# Fitting a minibinder to an ArsR family regulator

How do you cover an oily patch of protein when charged and polar groups sit right beside it? Nonpolar side chains gain from being buried, but polar ones give up water when covered and need new partners in return. Our target, an ArsR family transcriptional regulator from Roseburia, poses this problem: the site mixes methionine, phenylalanine and leucine with acidic side chains, arginines and a stretch of loop.

The target sequence: MRSRVMEMESVFLDNLPDTANMILNILWDKNEEMCTAELTEAVNEVYNRRWEKGLIQEFINLLIRMDYVEKKRHGFRVYYTALGSDYEL

The starting design, a helical minibinder of 75 residues: QAELPALSESQRERVVAIKRRFFRAIDRGDLSKEERAAEGERFLAGVEAFLSPEQYRALREIFLRLFILLVGLPQ

Backbone model:
Amino acid sequence: MRSRVMEMESVFLDNLPDTANMILNILWDKNEEMCTAELTEAVNEVYNRRWEKGLIQEFINLLIRMDYVEKKRHGFRVYYTALGSDYEL
Amino acid sequence: QAELPALSESQRERVVAIKRRFFRAIDRGDLSKEERAAEGERFLAGVEAFLSPEQYRALREIFLRLFILLVGLPQ
């Protein structure tokens, strides 16, 4: 049943890995589209970390699967935005 | 077909605790892909110990759908 699946999913949605939350906070604070390299630099600077882009990409992909982040494509470039963000937050 | 049973309060609390351990592991940022896979397997083995087969299959499907790229297991 659909409600049983959504109930079990809430186990994972009640809190996120810290890395995923840091990425999401950056996207919400900036309120703009960002590519993986920009997110990596921002997360590392704001949170005083030295994470590599590849790791950040894997957490971005997690956020997409959890419906917190949307992938955007502009020509040859890929950007990410937070779902549910808007200019009036 | 029988309805999939929900997690009891006690089962949910135990799953959340095991999830938090898994999150702390992957948040270290210094694990190899193989080490993250081992942590994913540890999560699944941990919850299997007290879930019914139907509960476990449902939770496993959700876990892998969300975390397959981090833990490297085929879907």

Each step mutates the best design so far and is compared with it. Every verdict on binding comes from scoring the interface of a predicted structure, so neither structures nor outcomes are measured.

## Step 1: R36→K

R36→K, in the binder's second helix, reduces predicted binding. The original arginine forms a salt bridge with target E58. Lysine keeps the charge but has less reach and fewer ways to hydrogen-bond, which may matter here. The variant cannot be placed reliably on the target, however, so that explanation is tentative. R36 stays.

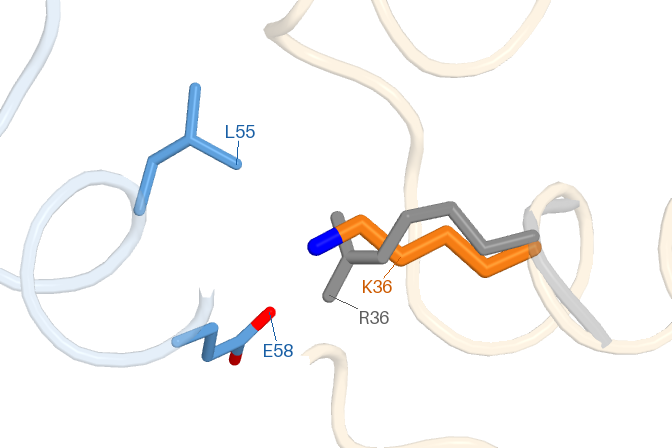
R36→K near target L55 and E58, with the variant laid onto the earlier pose; in close-ups the old side chain is gray, the new one orange and target residues blue. Only one of the repeated predictions is pictured each time, with dashes for its possible hydrogen bonds; a bond that most other predictions lack is treated as absent in the text.

## Step 2: L69→P

With L69→P in helix 3, predicted binding is greatly improved. Leucine touches only target N61, whereas proline rests against target E58, N61 and R65. Nearby, binder F67 gains a contact with target M66.

Proline restricts the backbone and often bends or ends a helix, so it may reshape this end of the binder to sit closer to the target. The mutation is carried forward.

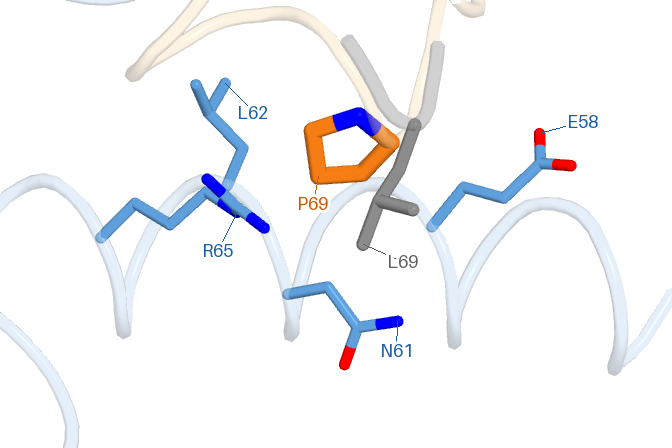
L69→P with target E58, N61, L62 and R65.

## Step 3: F67→Y

Adding a hydroxyl in helix 3 through F67→Y improves predicted binding. Phenylalanine lies against target F12, L62 and M66; tyrosine keeps L62 and M66 but leaves F12. Elsewhere, binder E3 picks up target V5.

A ring with a polar tip could suit the edge of an oily patch, but no new hydrogen bond appears, and the contacts do not clearly explain the gain. Y67 joins the best design so far.

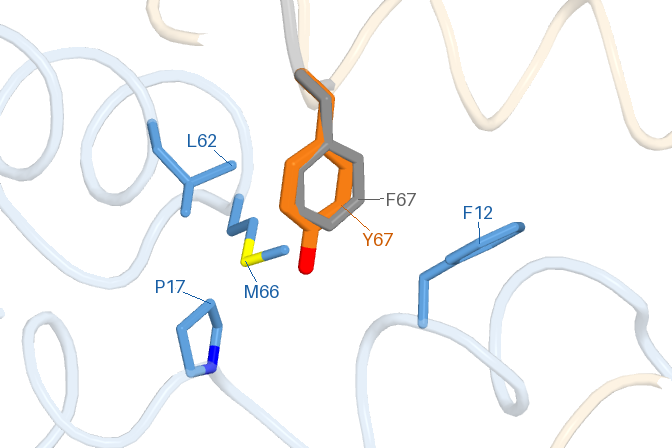
F67→Y among target F12, P17, L62 and M66.

## Step 4: F23→V and D27→N

Predicted binding is sharply reduced when F23→V and D27→N are made together in helix 1. Both original residues face the target's loop: F23 covers target N15, L16 and P17, while D27 hydrogen-bonds to T19 and to the backbone of D18 and T19.

The variant has no trustworthy bound arrangement to inspect. A smaller side chain and a lost charge could each loosen the hold on the loop, but this step cannot separate them. Neither is kept.

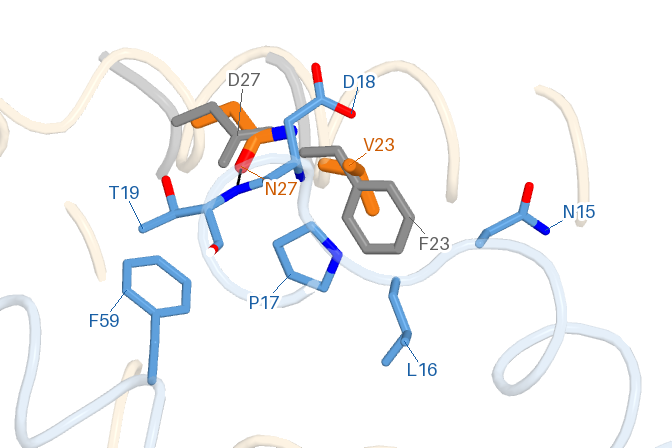
F23→V and D27→N beside target N15, L16, P17, D18, T19 and F59.

## Step 5: I62→M

I62→M, in helix 3, leaves predicted binding reduced. Isoleucine sits against target M8, E9 and F12, and methionine loses M8. Binder L59 and Y67 gain some packing, but binder R12 loses its hydrogen bond to target S10, and binder R65 its salt bridge to target E9. The stiffer, branched isoleucine may seat this region better, and it remains.

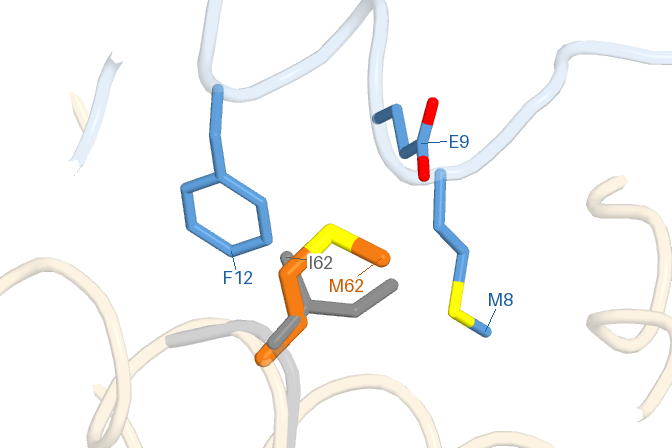
I62→M with target M8, E9 and F12.

## Step 6: K19→M and F23→W

Pairing K19→M with F23→W in helix 1 brings a large reduction in predicted binding. Lysine donates hydrogen bonds to target N15 and the backbone of V11; methionine touches V11 and F12 but cannot replace those bonds. Tryptophan keeps target L16 and P17 while losing N15.

Binder I26 and D27 also come off target P17, suggesting that the larger ring may crowd its neighbors. Either mutation could be responsible, and both are dropped.

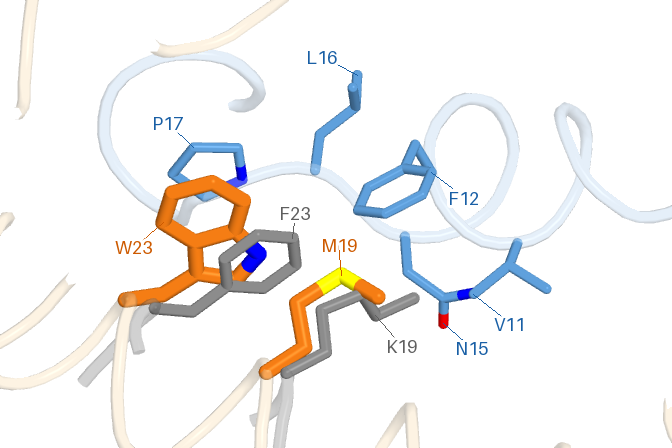
K19→M and F23→W with target V11, F12, N15, L16 and P17.

## Step 7: R65→Q

After R65→Q in the binder's third helix, predicted binding is essentially unchanged. Glutamine gives up the salt bridge to target E9, while its backbone keeps a hydrogen bond to the target's own R65. The bridge seems to contribute little, as is common when water competes for both charges. The binder retains its arginine.

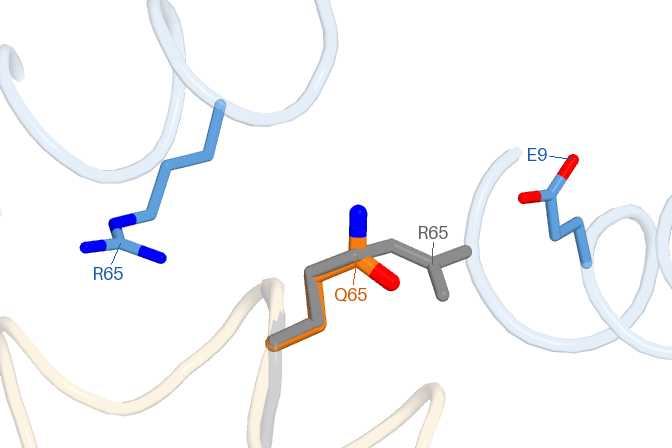
Binder R65→Q with target E9 and R65.

## Step 8: V16→D

V16→D places an acid in helix 1, and predicted binding is improved. Neither valine nor aspartate makes a lasting contact with the target. The gains appear elsewhere, as binder L59 reaches target V11 and binder Y67 reaches target P17. The effect is probably indirect, perhaps a small shift in how the helices settle. D16 is carried forward.

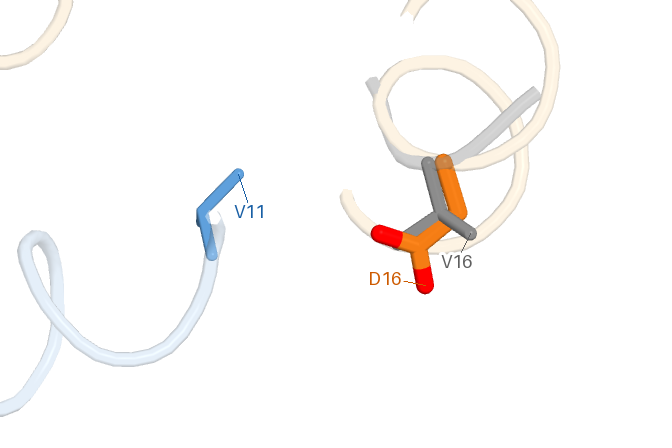
V16→D with target V11.

## Step 9: E3→A and I68→G

Together, E3→A in the binder's opening loop and I68→G in helix 3 improve predicted binding. E3 sits near target E7, so alanine may relieve repulsion between the acids. Position 68 has no persistent target contact before or after.

The backbone of binder L66 gains a hydrogen bond to target R65, although binder P69 and L70 lose touch with target N61 and E58, respectively. Neither mutation can take the credit alone, and both are kept.

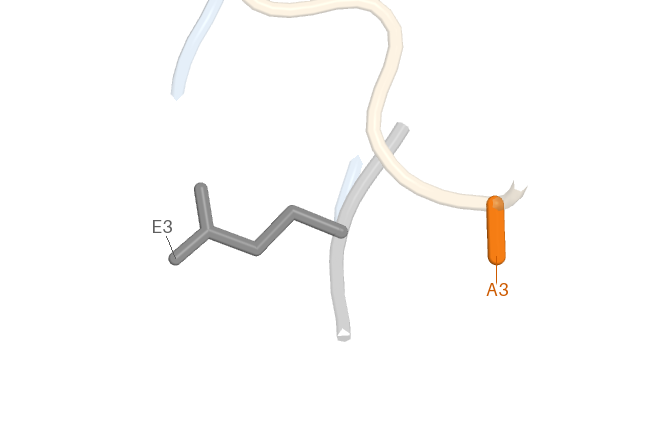
E3→A, with the old binder laid onto the new pose and no target residue close enough to draw.

## Step 10: F23→V

Made alone, F23→V reduces predicted binding. The phenylalanine ring spans target N15, L16 and P17, but valine reaches only P17. Binder K19 loses its hydrogen bond to target N15, despite gaining other contacts, and binder I26 separates from target P17 and F59. This disturbance along helix 1 may matter more than the missing ring itself. F23 stays.

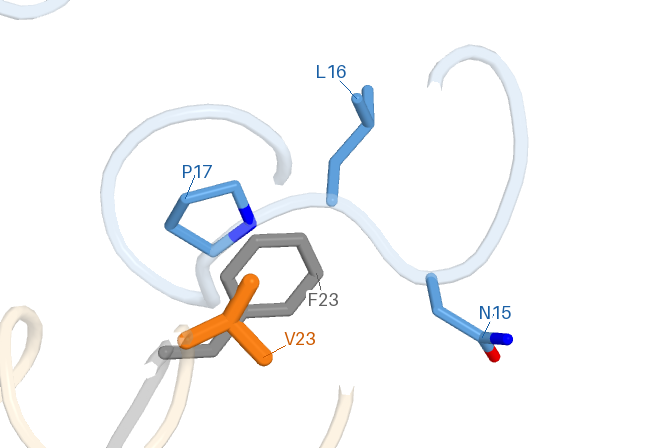
F23→V beside target N15, L16 and P17.

## Step 11: P69→W

Predicted binding is reduced by P69→W in helix 3. Both residues lie against target R65, and binder V15 and K19 even gain packing, so the contacts do not account for the drop. Since proline fares better than both leucine and tryptophan, its effect on backbone shape is a plausible reason. P69 is retained.

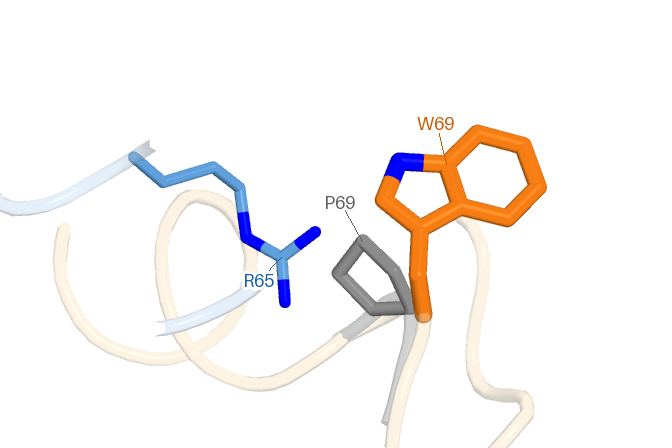
P69→W with target R65.

## Step 12: Y67→R

Y67→R in helix 3 greatly reduces predicted binding. In the best design so far, tyrosine nestles among target F12, P17 and L62. The variant docks differently, with arginine touching target L89 and hydrogen-bonding to its backbone. Burying a charge in the original nonpolar patch is probably too costly, and the mutation is discarded.

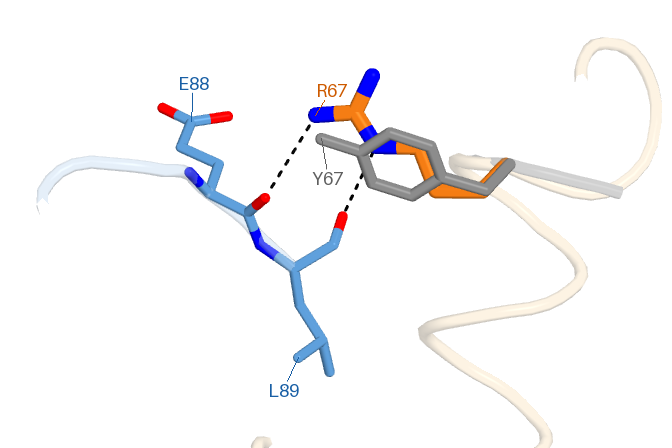
Y67→R near target E88 and L89, with the old binder laid onto the new pose.

## Step 13: R12→K

Predicted binding holds about level with R12→K in helix 1. Arginine hydrogen-bonds to target S10, touches V11 and forms a salt bridge with D14, while lysine keeps no consistent contact. The contacts alone would suggest a loss, a reminder that a well-connected residue need not be an essential one. The design keeps R12.

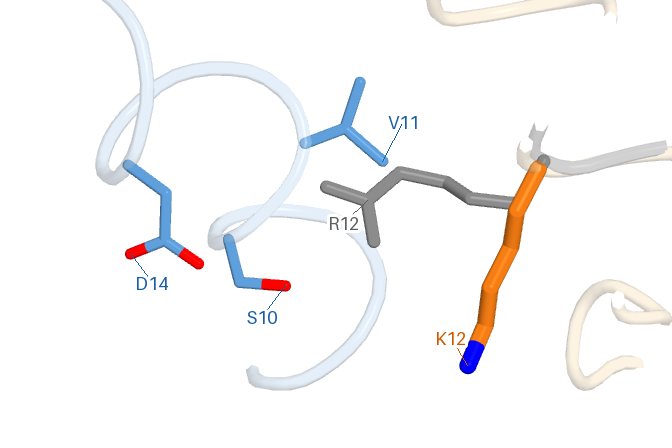
R12→K with target S10, V11 and D14.

## Step 14: L7→I and Y67→M

When L7→I in the opening loop accompanies Y67→M in helix 3, predicted binding is strongly reduced. Isoleucine preserves leucine's contact with target M8 and adds a hydrogen bond between its backbone and that of target M6. Methionine holds target L62 but misses F12 and P17, which tyrosine reaches.

The lost ring is the likelier cause, though the mutations are not tested separately. Neither goes forward.

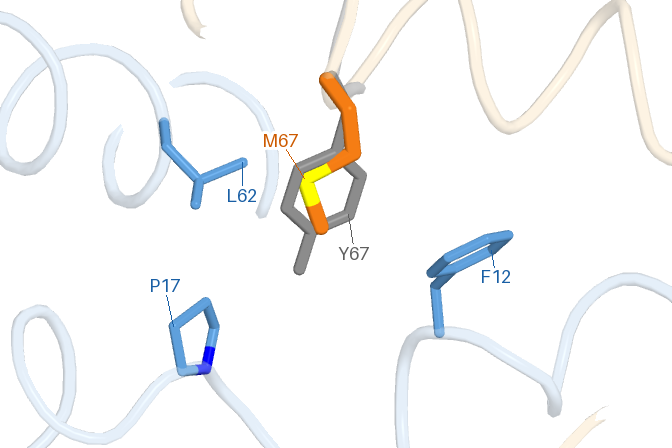
Y67→M among target F12, P17 and L62.

## Step 15: L59→I

L59→I in helix 3 makes little difference to predicted binding. Leucine contacts target M8, V11 and F12. Isoleucine keeps M8 and F12, while both it and binder K19 lose their packing against target V11. Either nonpolar shape seems adequate here, and L59 remains.

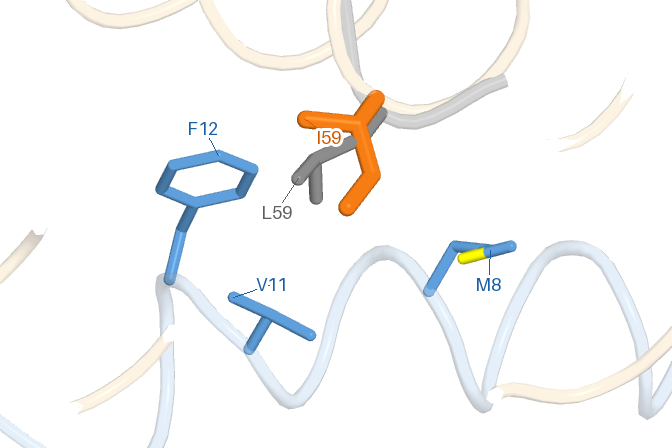
L59→I with target M8, V11 and F12.

## Step 16: L4→F

With L4→F in the opening loop, predicted binding is about the same. Leucine leans on target R4, and phenylalanine extends that contact to V5. Extra surface on a probably mobile end of the chain may be worth little. The mutation is not adopted.

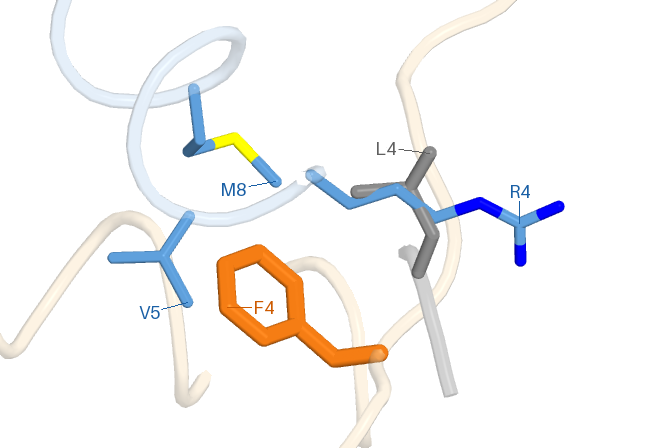
L4→F near target R4, V5 and M8, with the old binder laid onto the new pose.

## Step 17: F23→S

F23→S in helix 1 leaves predicted binding roughly unchanged. Like valine, serine keeps target P17 and loses N15 and L16, and binder K19 also loses its hydrogen bonds. This time, however, binder I26 keeps its contacts, binder D16 gains a hydrogen bond to target N15, and binder R12 and V15 add packing.

These adjustments may offset the missing ring; size alone cannot explain why serine is tolerated when valine is not. F23 stays in the design.

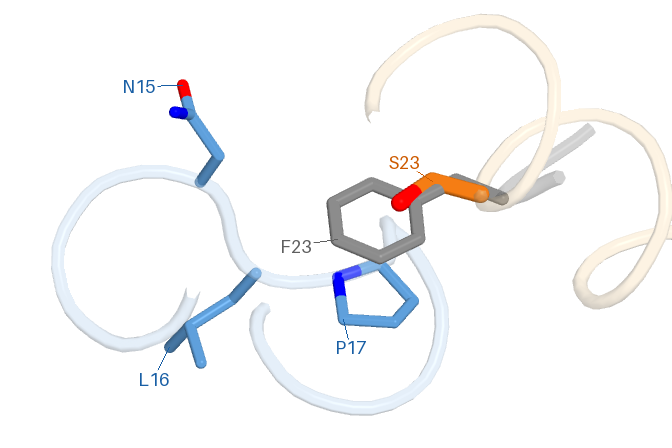
F23→S beside target N15, L16 and P17.

## Step 18: D27→S

Reduced predicted binding follows D27→S in helix 1. Aspartate touches target P17 and D18 and hydrogen-bonds to T19 and the backbone of D18 and T19. Serine retains some bonding to D18 and T19 but loses P17 and the bond to T19's backbone.

The branched carboxylate seems to fit this spot well enough to outweigh the nearby negative charge of target D18. D27 is retained.

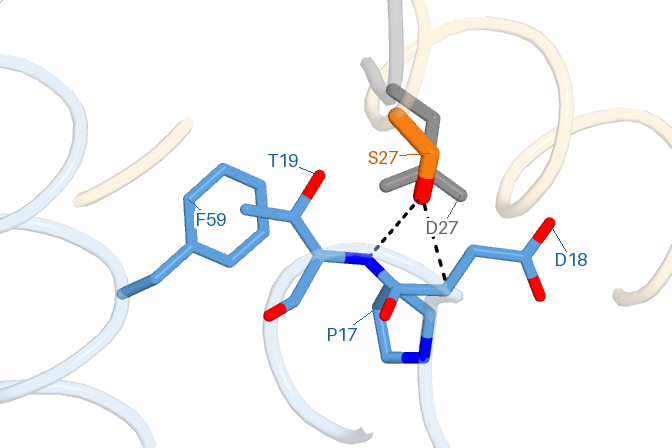
D27→S with target P17, D18, T19 and F59.

## Step 19: I26→W

Predicted binding barely moves with I26→W in helix 1. Isoleucine bridges target P17 and F59, whereas tryptophan touches only F59. Binder D27 loses contacts with target P17 and D18 but gains a backbone hydrogen bond to W51, and binder L70 regains target E58. Gains and losses appear to cancel, and I26 stays.

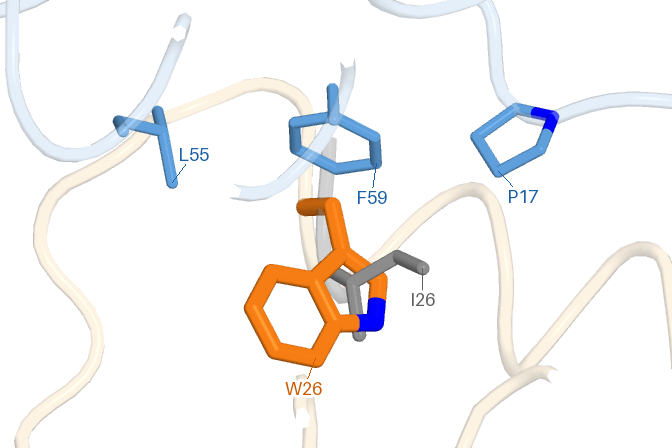
I26→W with target P17, L55 and F59.

## The final design

The best design overall is the one from step 9, carrying E3→A, V16→D, F67→Y, I68→G and L69→P. Its predicted binding is greatly improved over the start, and its interface is modelled with confidence.

Its sequence: QAALPALSESQRERVDAIKRRFFRAIDRGDLSKEERAAEGERFLAGVEAFLSPEQYRALREIFLRLYGPLVGLPQ

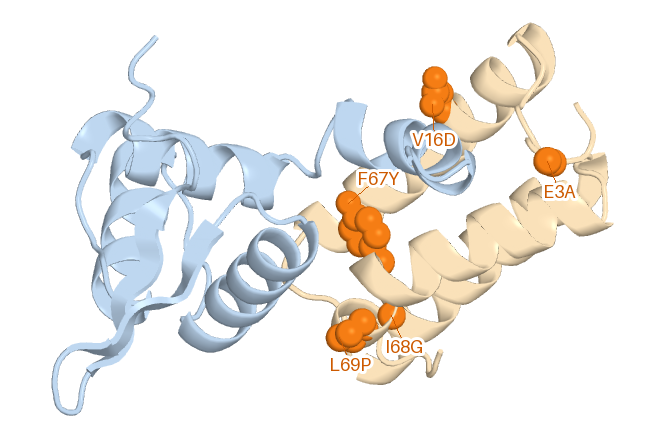
The final complex, with the target pale blue, the binder pale orange and side chains that differ from the start as orange spheres.

## What this target wants from a binder

The predictions favor a nonpolar face over target M8, F12, F59 and L62, supplied largely by binder L59, I62, F63, L66, Y67 and L70. Position 67 does best with an aromatic ring, tyrosine ahead of phenylalanine. Position 62 prefers isoleucine to methionine, while 59 accepts leucine or isoleucine. Proline at 69 gives the largest predicted gain, possibly through backbone shape.

Around that face, the models favor aspartate at binder position 27 for hydrogen bonds to target D18 and T19, and arginine at 36 opposite target E58. Binder K19 also supplies hydrogen bonds, though it is never mutated alone. Phenylalanine at 23 covers the target's loop, yet serine does about as well. The salt bridges from binder R12 and R65 each appear dispensable. Away from direct contact, the predictions favor aspartate at 16 and the pairing of alanine at 3 with glycine at 68.

They argue against arginine at binder position 67, tryptophan at 69, valine at 23, serine at 27 and lysine at 36. Extra bulk at 4 or 26 brings no predicted benefit, so this site appears to reward a well-placed side chain more than a large one.